User: The target is a BON domain-containing protein from Rhodocyclales.

Target sequence: MEQVSQNPMDLPAAEAAKLVKRLVPAVDKDGKPTGKDEEVAVKAAEVFANRVRGDVLTVVTIDGQKLTGRVPPAKAEK

Starting nanobody, numbered sequentially along the chain: QVQLVESGGGSVQAGGSLRLSCAASGSTLSNYINAWFRQAPGKGREGVAVIDDRTNYTDAVKGRFTISQDNAKNTLYLQMNSLKPEDTAMYYCAAVGEEDLDGYYESTSELFYWGQGTQVTVSS

Predicted starting complex, target first:
Amino acid sequence: MEQVSQNPMDLPAAEAAKLVKRLVPAVDKDGKPTGKDEEVAVKAAEVFANRVRGDVLTVVTIDGQKLTGRVPPAKAEK
Amino acid sequence: QVQLVESGGGSVQAGGSLRLSCAASGSTLSNYINAWFRQAPGKGREGVAVIDDRTNYTDAVKGRFTISQDNAKNTLYLQMNSLKPEDTAMYYCAAVGEEDLDGYYESTSELFYWGQGTQVTVSS
């Protein structure tokens, strides 16, 4: 069987990390939940795998979460 | 959707080997990012090995563990050599799908599938 068509542009971990965010419960200065979420940057070291299909980036983190982001199309400028 | 069933866990002395299997049904593993995770008692779940076009491993297992996939059998494997007591954990197979590309945002959690786990215990 032929190799499945693959997106050749798995991103470097640092680039993938910039295109996704975690949502985490916000806490006050005493460490208690505020009831809101905040977007938290993802570090390159947290990116265990990533895959790009079309303009959709899928990231699997080392602690077992899926994060989704968007990338520019290969032929389109930003 | 995909169902994942792990097997091959057990007890082994330090320095020993085990081979874990993850049989998939309901969909073809080749469409997913496939991975092994582990969770030791009292600790968070951590990635061990992942396979898509390429493979990646956590530093703790590099050179000792090998992930592989047999698409004809729709089965994911983890060969574990030179086992250490710190490798003791419940090992989980995971298959991670991508979102629908029809232009709508969808929940990202719906395409992350887990097996029930298989226990690996390494005694000194």

Advisor: All structures and outcomes here are a model's predictions, plausible but untested by experiment.

User: Would Y32F/E110D bind any differently from the starting design?

Advisor: No, predicted binding is essentially the same, so the start remains the baseline. Binder position 32, in CDR1, hydrogen-bonds to target R51 through its backbone, which needs no tyrosine hydroxyl. In CDR3, D110 and G103 gain backbone hydrogen bonds to target K66 and R70, without evident benefit.

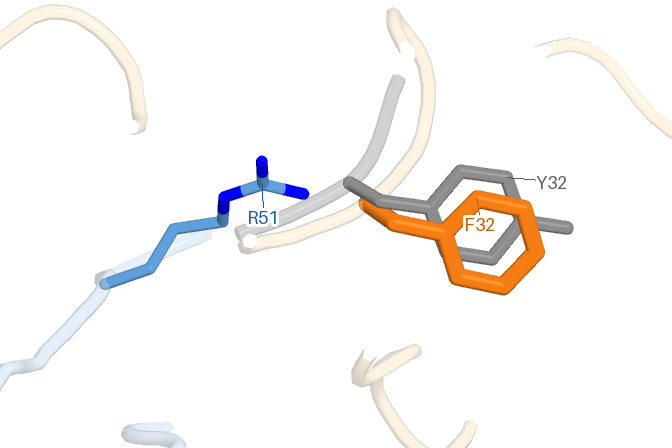
Y32F beside target R51, with the old side chain gray, the new one orange and target residues blue. In every panel, a dashed line is a polar contact in that particular model; the text counts only contacts that most of the models share.

User: Does D53S/T108D/E110D improve affinity?

Advisor: Yes, predicted affinity improves, and this becomes the baseline. Binder D53, in CDR2, sits near the like charge of target D10, so neutral serine plausibly relieves repulsion. Binder 108 still only grazes target K66, D110 again bonds to that lysine, and L101 gains contact with target R70. No mutation is isolated, though E110D brought no gain alongside Y32F.

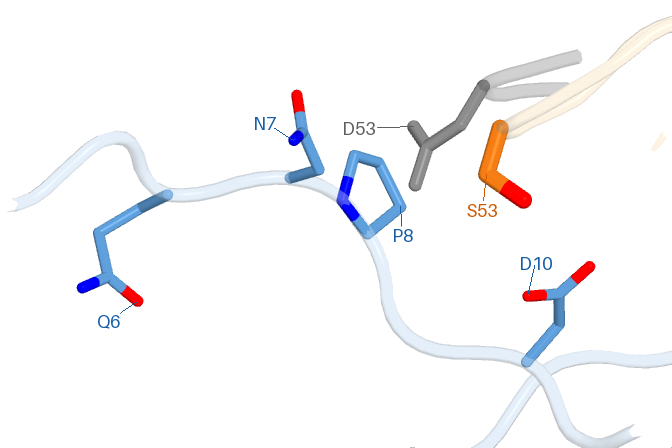
D53S with target Q6, N7, P8 and D10.

User: Might V50I/G97D/L111F bind more poorly?

Advisor: Yes, far poorer binding is expected. In the binder, I50 adds target V60 to valine's contacts with F48 and A49, D97 makes a backbone hydrogen bond to target K66, and 111 stays peripheral. However, binder N31 and Y32 lose their bonds to target R51, and E99 its salt bridge to K66. The added bulk may displace the loops.

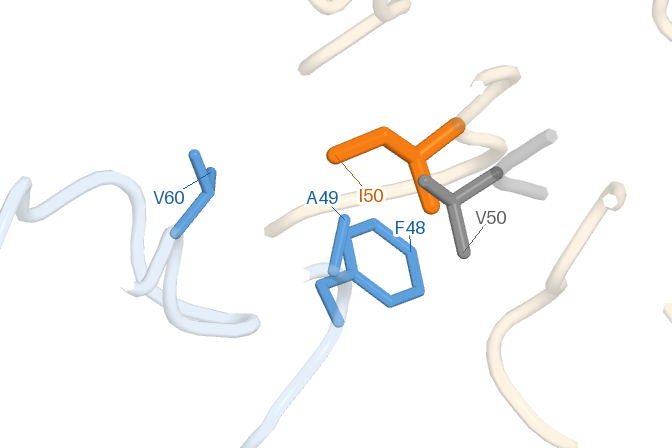
V50I with target F48, A49 and V60.

User: V50F/T58L: keep or toss, binding-wise?

Advisor: Toss; predicted binding worsens. Binder F50 rests on the same target F48 and A49 as valine, while L58 loses threonine's faint touch on F48. Binder N56 loses its hydrogen bond to the F48 backbone, and I33 leaves target V60. Despite new contacts elsewhere, the ring may be too large here.

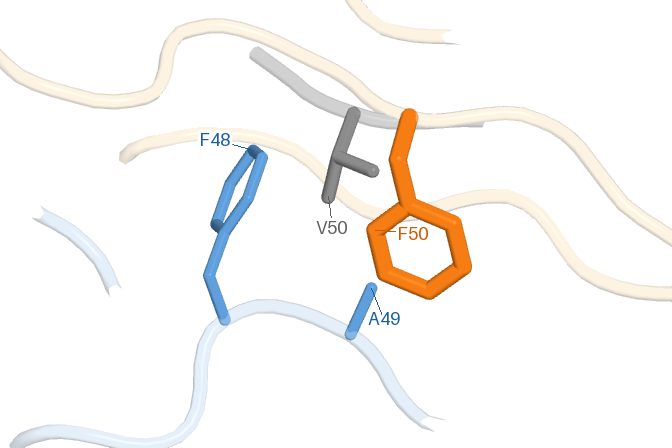
V50F with target F48 and A49.

User: Would you expect N56Y/E98R to loosen the hold?

Advisor: Yes, the predicted hold loosens greatly. Binder E98, in CDR3, forms salt bridges with target R51 and R53, and arginine puts a positive charge beside both. Y56 lies against target P8 and F48 but lacks asparagine's hydrogen bond. The binder shifts, and CDR1 loses its bonds to R51. Repulsion is a likely contributor.

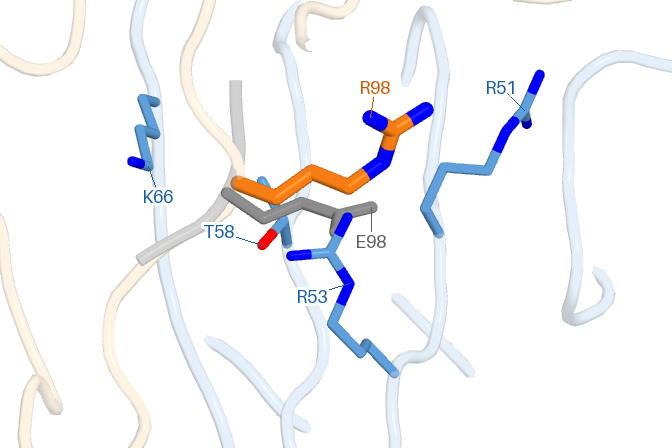
E98R with target R51, R53, T58 and K66.

User: Would L101F/L111V/F112S bind any differently from the baseline?

Advisor: No, essentially no differently in the model. Binder F101 adds target T68 and G69 to leucine's contacts with V56 and R70, and V111 gains a backbone hydrogen bond with target G64. S112 trades phenylalanine's packing on target V60 and G64 through K66 for a hydrogen bond to K66. Gains and losses may cancel, and the baseline stays.

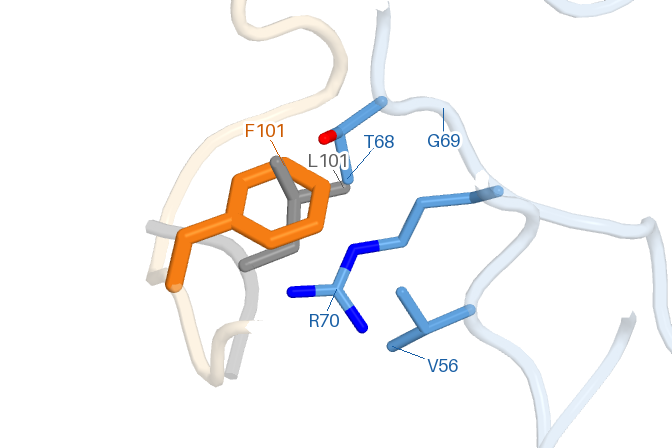
L101F with target V56, T68, G69 and R70.

User: Does Y32F/L101W/E106D improve affinity?

Advisor: No, predicted affinity is steady, so these are not carried forward. Binder F32 retains the backbone bond to target R51. W101 covers target T68 through R70 but gives up V56 and the hydrogen bond to R70, while D106, like glutamate, only skims the surface. A larger residue at 101 seems to offer little.

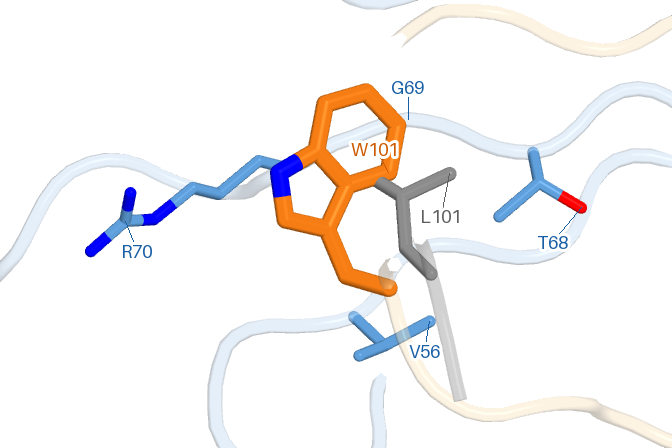
L101W with target V56, T68, G69 and R70.

User: Might I33D/E98Y/F112L bind more poorly?

Advisor: Yes, much poorer binding is expected. Binder D33 gains a salt bridge to target R51 but gives up isoleucine's packing on V60. Y98 lies against target R51 and R53 without glutamate's salt bridges, and L112 loses most of phenylalanine's contacts. Binder N31, Y32 and D52 also lose their links to R51, which one new charge pair apparently cannot offset.

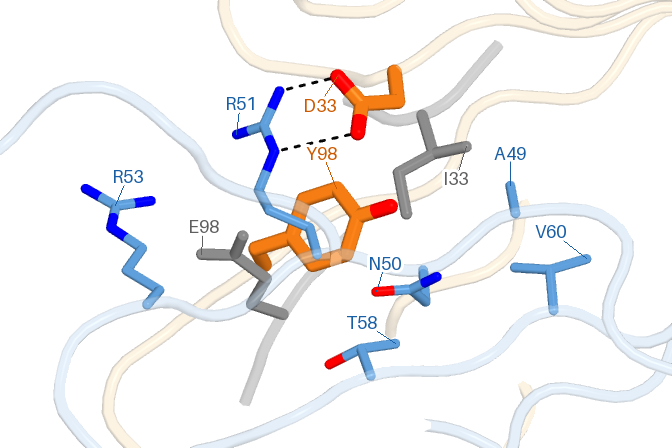
E98Y and I33D with target A49, N50, R51, R53, T58 and V60.

User: L101H/D108P: keep or toss?

Advisor: Toss; modelled binding worsens. Binder H101 makes no lasting contact, where leucine meets target V56 and R70. P108 grazes target K66 as aspartate does, but proline could constrain CDR3. Either change may be responsible.

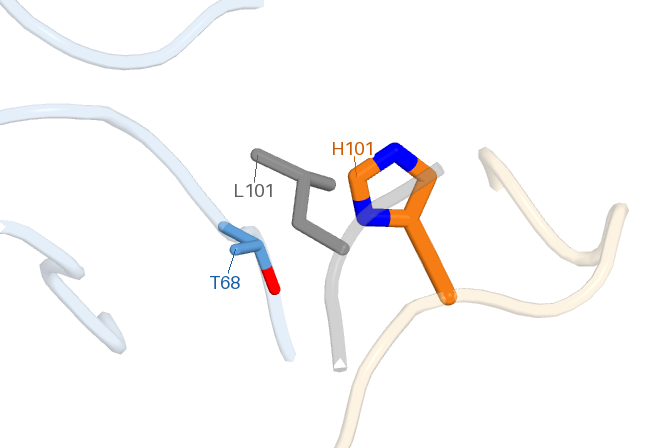
L101H near target T68, with the old binder overlaid on the new pose.

User: Would you expect D52A/D102G to loosen the hold?

Advisor: No, it is predicted to tighten it, giving a new baseline. Binder A52 gives up a salt bridge to target R51, and G102 brushes R70, where aspartate has no stable contact. Binder S53 now settles against target M9 and D10, and E98 against T58, although N31 and L101 each lose a contact. Smaller side chains may let the loops seat better.

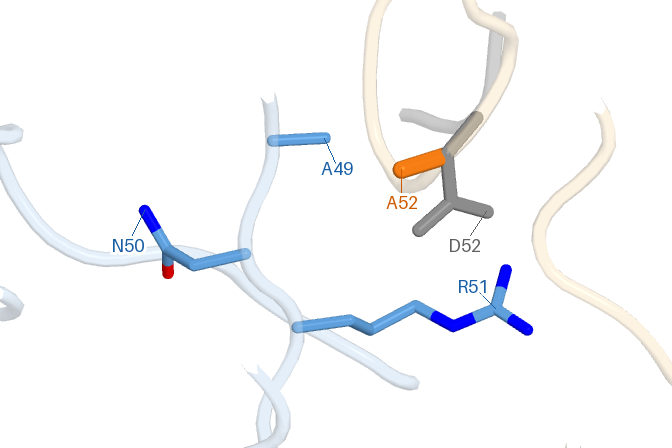
D52A with target A49, N50 and R51.

User: Would S53R/G97E bind any differently?

Advisor: Yes, more weakly, by prediction. Binder R53 meets target M9 and D10 as serine does, with no salt bridge, and E97 keeps glycine's backbone bond to target K66. Binder Y32 loses its bond to target R51, but the contacts do not clearly explain the drop.

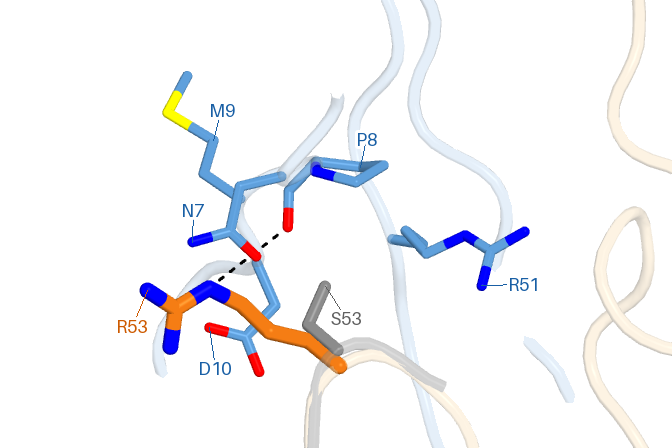
S53R with target N7, P8, M9, D10 and R51.

User: Does E106Y/F112D improve affinity?

Advisor: Yes, computed affinity improves, and this is the new baseline. Binder E106 only grazes target K66, whereas tyrosine lies across V20, K21, L23 and E39, whose nonpolar portions suit a ring. D112 exchanges phenylalanine's packing for a salt bridge with K66. In CDR1, the bond to target R51 passes from Y32 to N31. Both mutations could contribute.

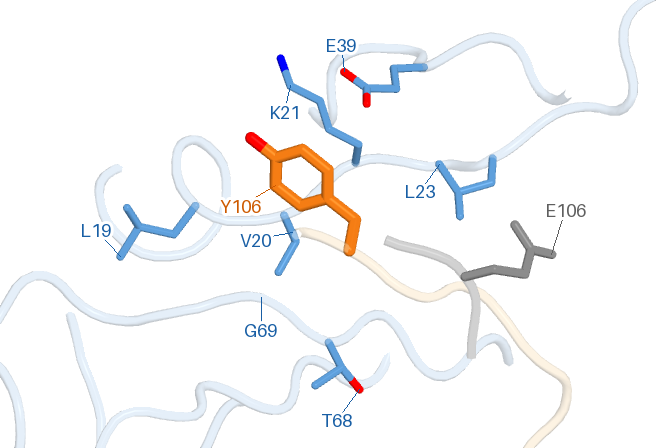
E106Y with target L19, V20, K21, L23, E39, T68 and G69, the old binder overlaid on the new pose.

User: Might N56V/V96H/E99I bind more poorly?

Advisor: Yes, far poorer binding is expected. Valine at binder 56 cannot make asparagine's hydrogen bond to the target F48 backbone. H96 bonds to target K66 but leaves V60, and I99 keeps target T68 while losing the salt bridge to K66. Binder G97 also loses its bond to K66, suggesting that the arrangement around this lysine matters.

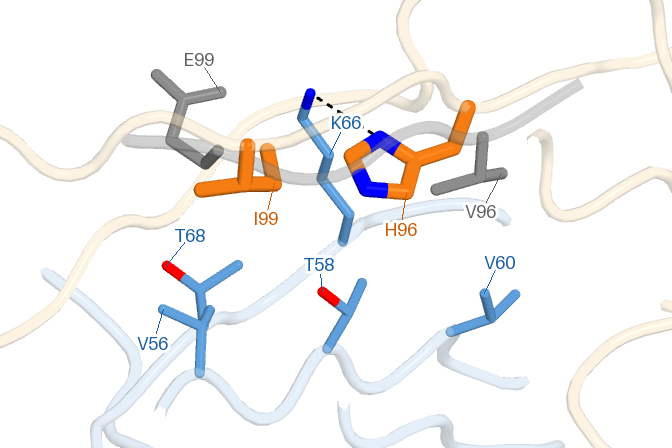
V96H and E99I with target V56, T58, V60, K66 and T68.

User: Y105H/S107A: keep or toss?

Advisor: Either; predicted binding is unaffected, and the baseline stands. Binder 105 only skims target T68 through R70 with either ring. A107 loses serine's side-chain hydrogen bond to T68 but keeps the backbone pairing, so the hydroxyl appears dispensable.

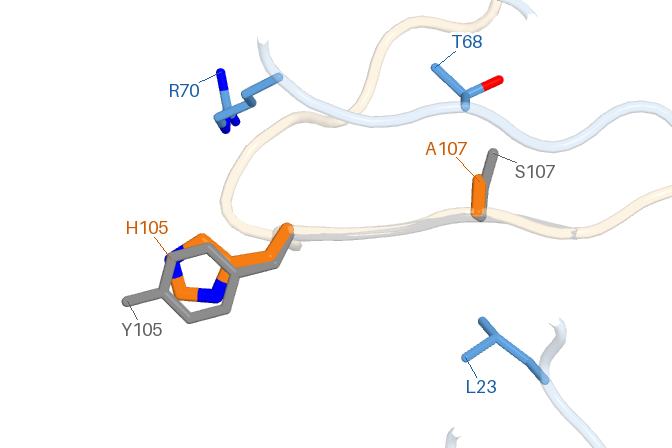
S107A and Y105H with target L23, T68 and R70.

User: Would you expect V50Y/N56L/L111Y to loosen the hold?

Advisor: Yes, it loosens greatly in the model, and the binder sits differently. Binder Y50 keeps target F48 but loses A49, and L56 lacks the hydrogen bond to F48. Binder L111, which in this baseline lies on target V60 and G64 through K66, loses that contact as tyrosine. The larger side chains may not fit the former pose.

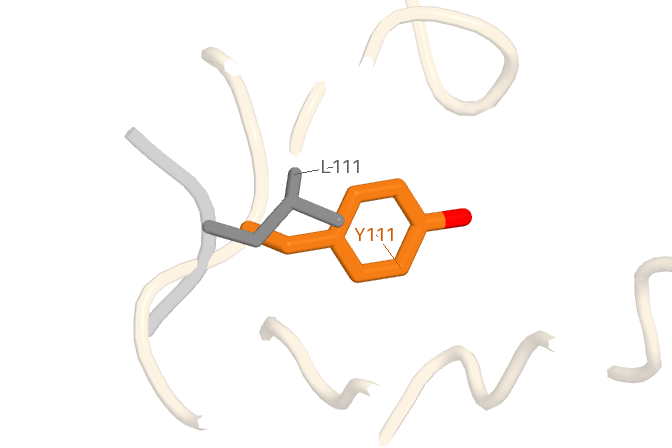
L111Y with the old binder overlaid on the new pose and no target residue near enough to draw.

User: Would Y106R/D108L bind any differently?

Advisor: Yes, the prediction is weaker binding. Binder R106 only brushes the patch that tyrosine covers. D108 now nestles against target R22, L23 and L67, hydrogen-bonding to Q65 and the L23 backbone; leucine keeps only a nonpolar contact with Q65. Both losses probably count, and binder N31 also loses its bonds to target R51 and R53.

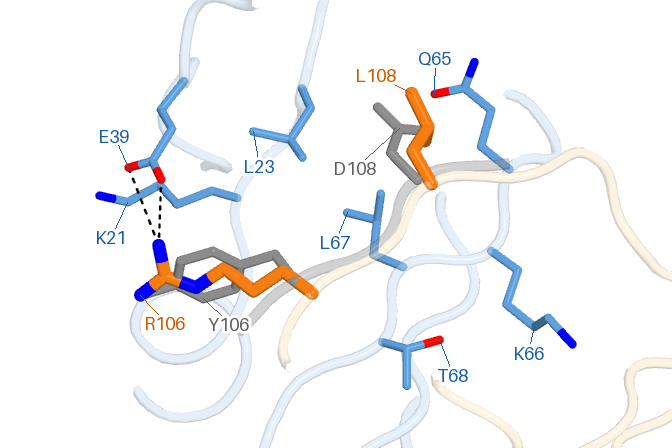
Y106R and D108L with target K21, L23, E39, Q65, K66, L67 and T68.

User: Does S53W/G97K/Y104H improve affinity?

Advisor: No, modelled affinity is steady, and the baseline stays. Binder W53 adds contact with target P8 and R51 but loses serine's hydrogen bond to M9, perhaps an even trade. Binder K97 and H104 retain their bonds to target K66 and R70, which use the backbone and so can survive substitution.

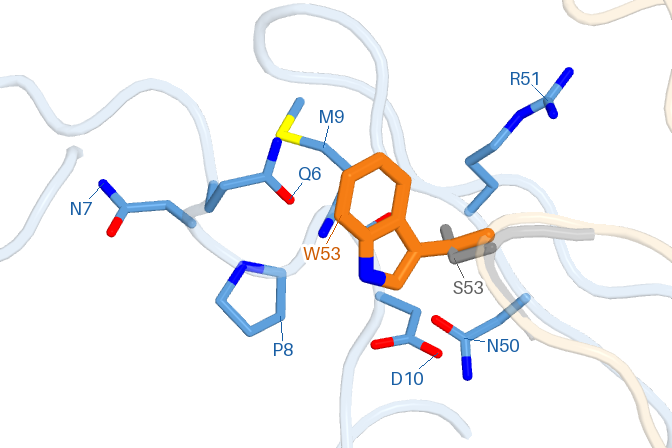
S53W with target Q6, N7, P8, M9, D10, N50 and R51.

User: Might L101E/Y104F bind more poorly?

Advisor: No; predicted binding is similar, so the baseline is retained. Binder E101 leaves target T68 through R70 and just grazes D55 and V56, while F104 rests on R70 instead of hydrogen-bonding to it. Binder E98 gains contacts, which may compensate. Packing at 101 therefore looks optional, casting doubt on L101H as the sole cause of the earlier drop.

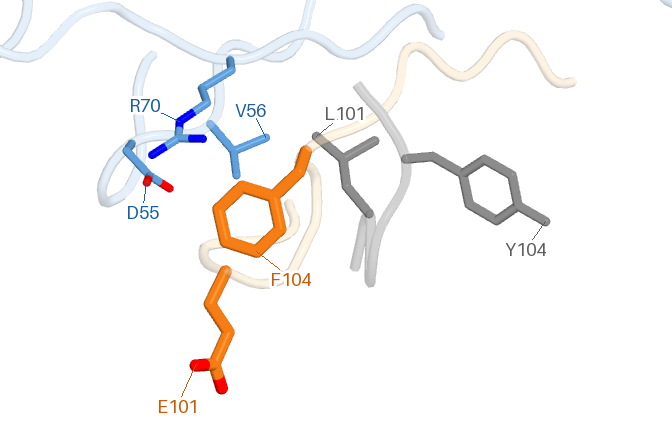
L101E and Y104F with target D55, V56 and R70, the old binder overlaid on the new pose.

User: Which design comes out best overall?

Advisor: The one carrying D52A/D53S/D102G/E106Y/T108D/E110D/F112D. It is predicted to bind far better than the start, with a confidently modelled interface.

Its sequence: QVQLVESGGGSVQAGGSLRLSCAASGSTLSNYINAWFRQAPGKGREGVAVIASRTNYTDAVKGRFTISQDNAKNTLYLQMNSLKPEDTAMYYCAAVGEEDLGGYYYSDSDLDYWGQGTQVTVSS

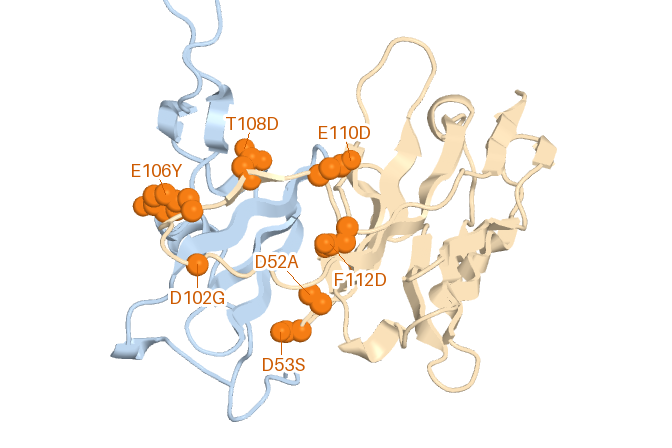
The final complex, with the target pale blue, the binder pale orange and side chains that differ from the start as orange spheres.

User: What does this target want from a binder?

Advisor: The predictions favor acidic side chains facing its basic residues: binder E98 at target R51 and R53, and binder E99 and D112 at target K66. Near target D10, they favor a neutral residue at binder 53, beside R54's salt bridge, and they accept small residues at 52 and 102.

They also favor modest hydrophobic side chains: binder V50 on target F48 and A49, and binder I33, V96 and L111 around target V60, with framework F37. Binder N56 supplies a hydrogen bond to the target F48 backbone. In CDR3, an aromatic at 106 covers target V20, K21 and L23, D108 bonds to target L23 and Q65, and the backbone at 107 and 109 pairs with target T68 and K66.

Binder positions 32, 101, 104, 105 and 107 look more tolerant. The changes to avoid are enlarging binder 50, replacing N56 or D108 with hydrophobic residues, removing the acid at 98 or 99, and adding one at 97. Each appears only in variants predicted to bind worse, though always alongside other mutations, so individual blame remains an inference.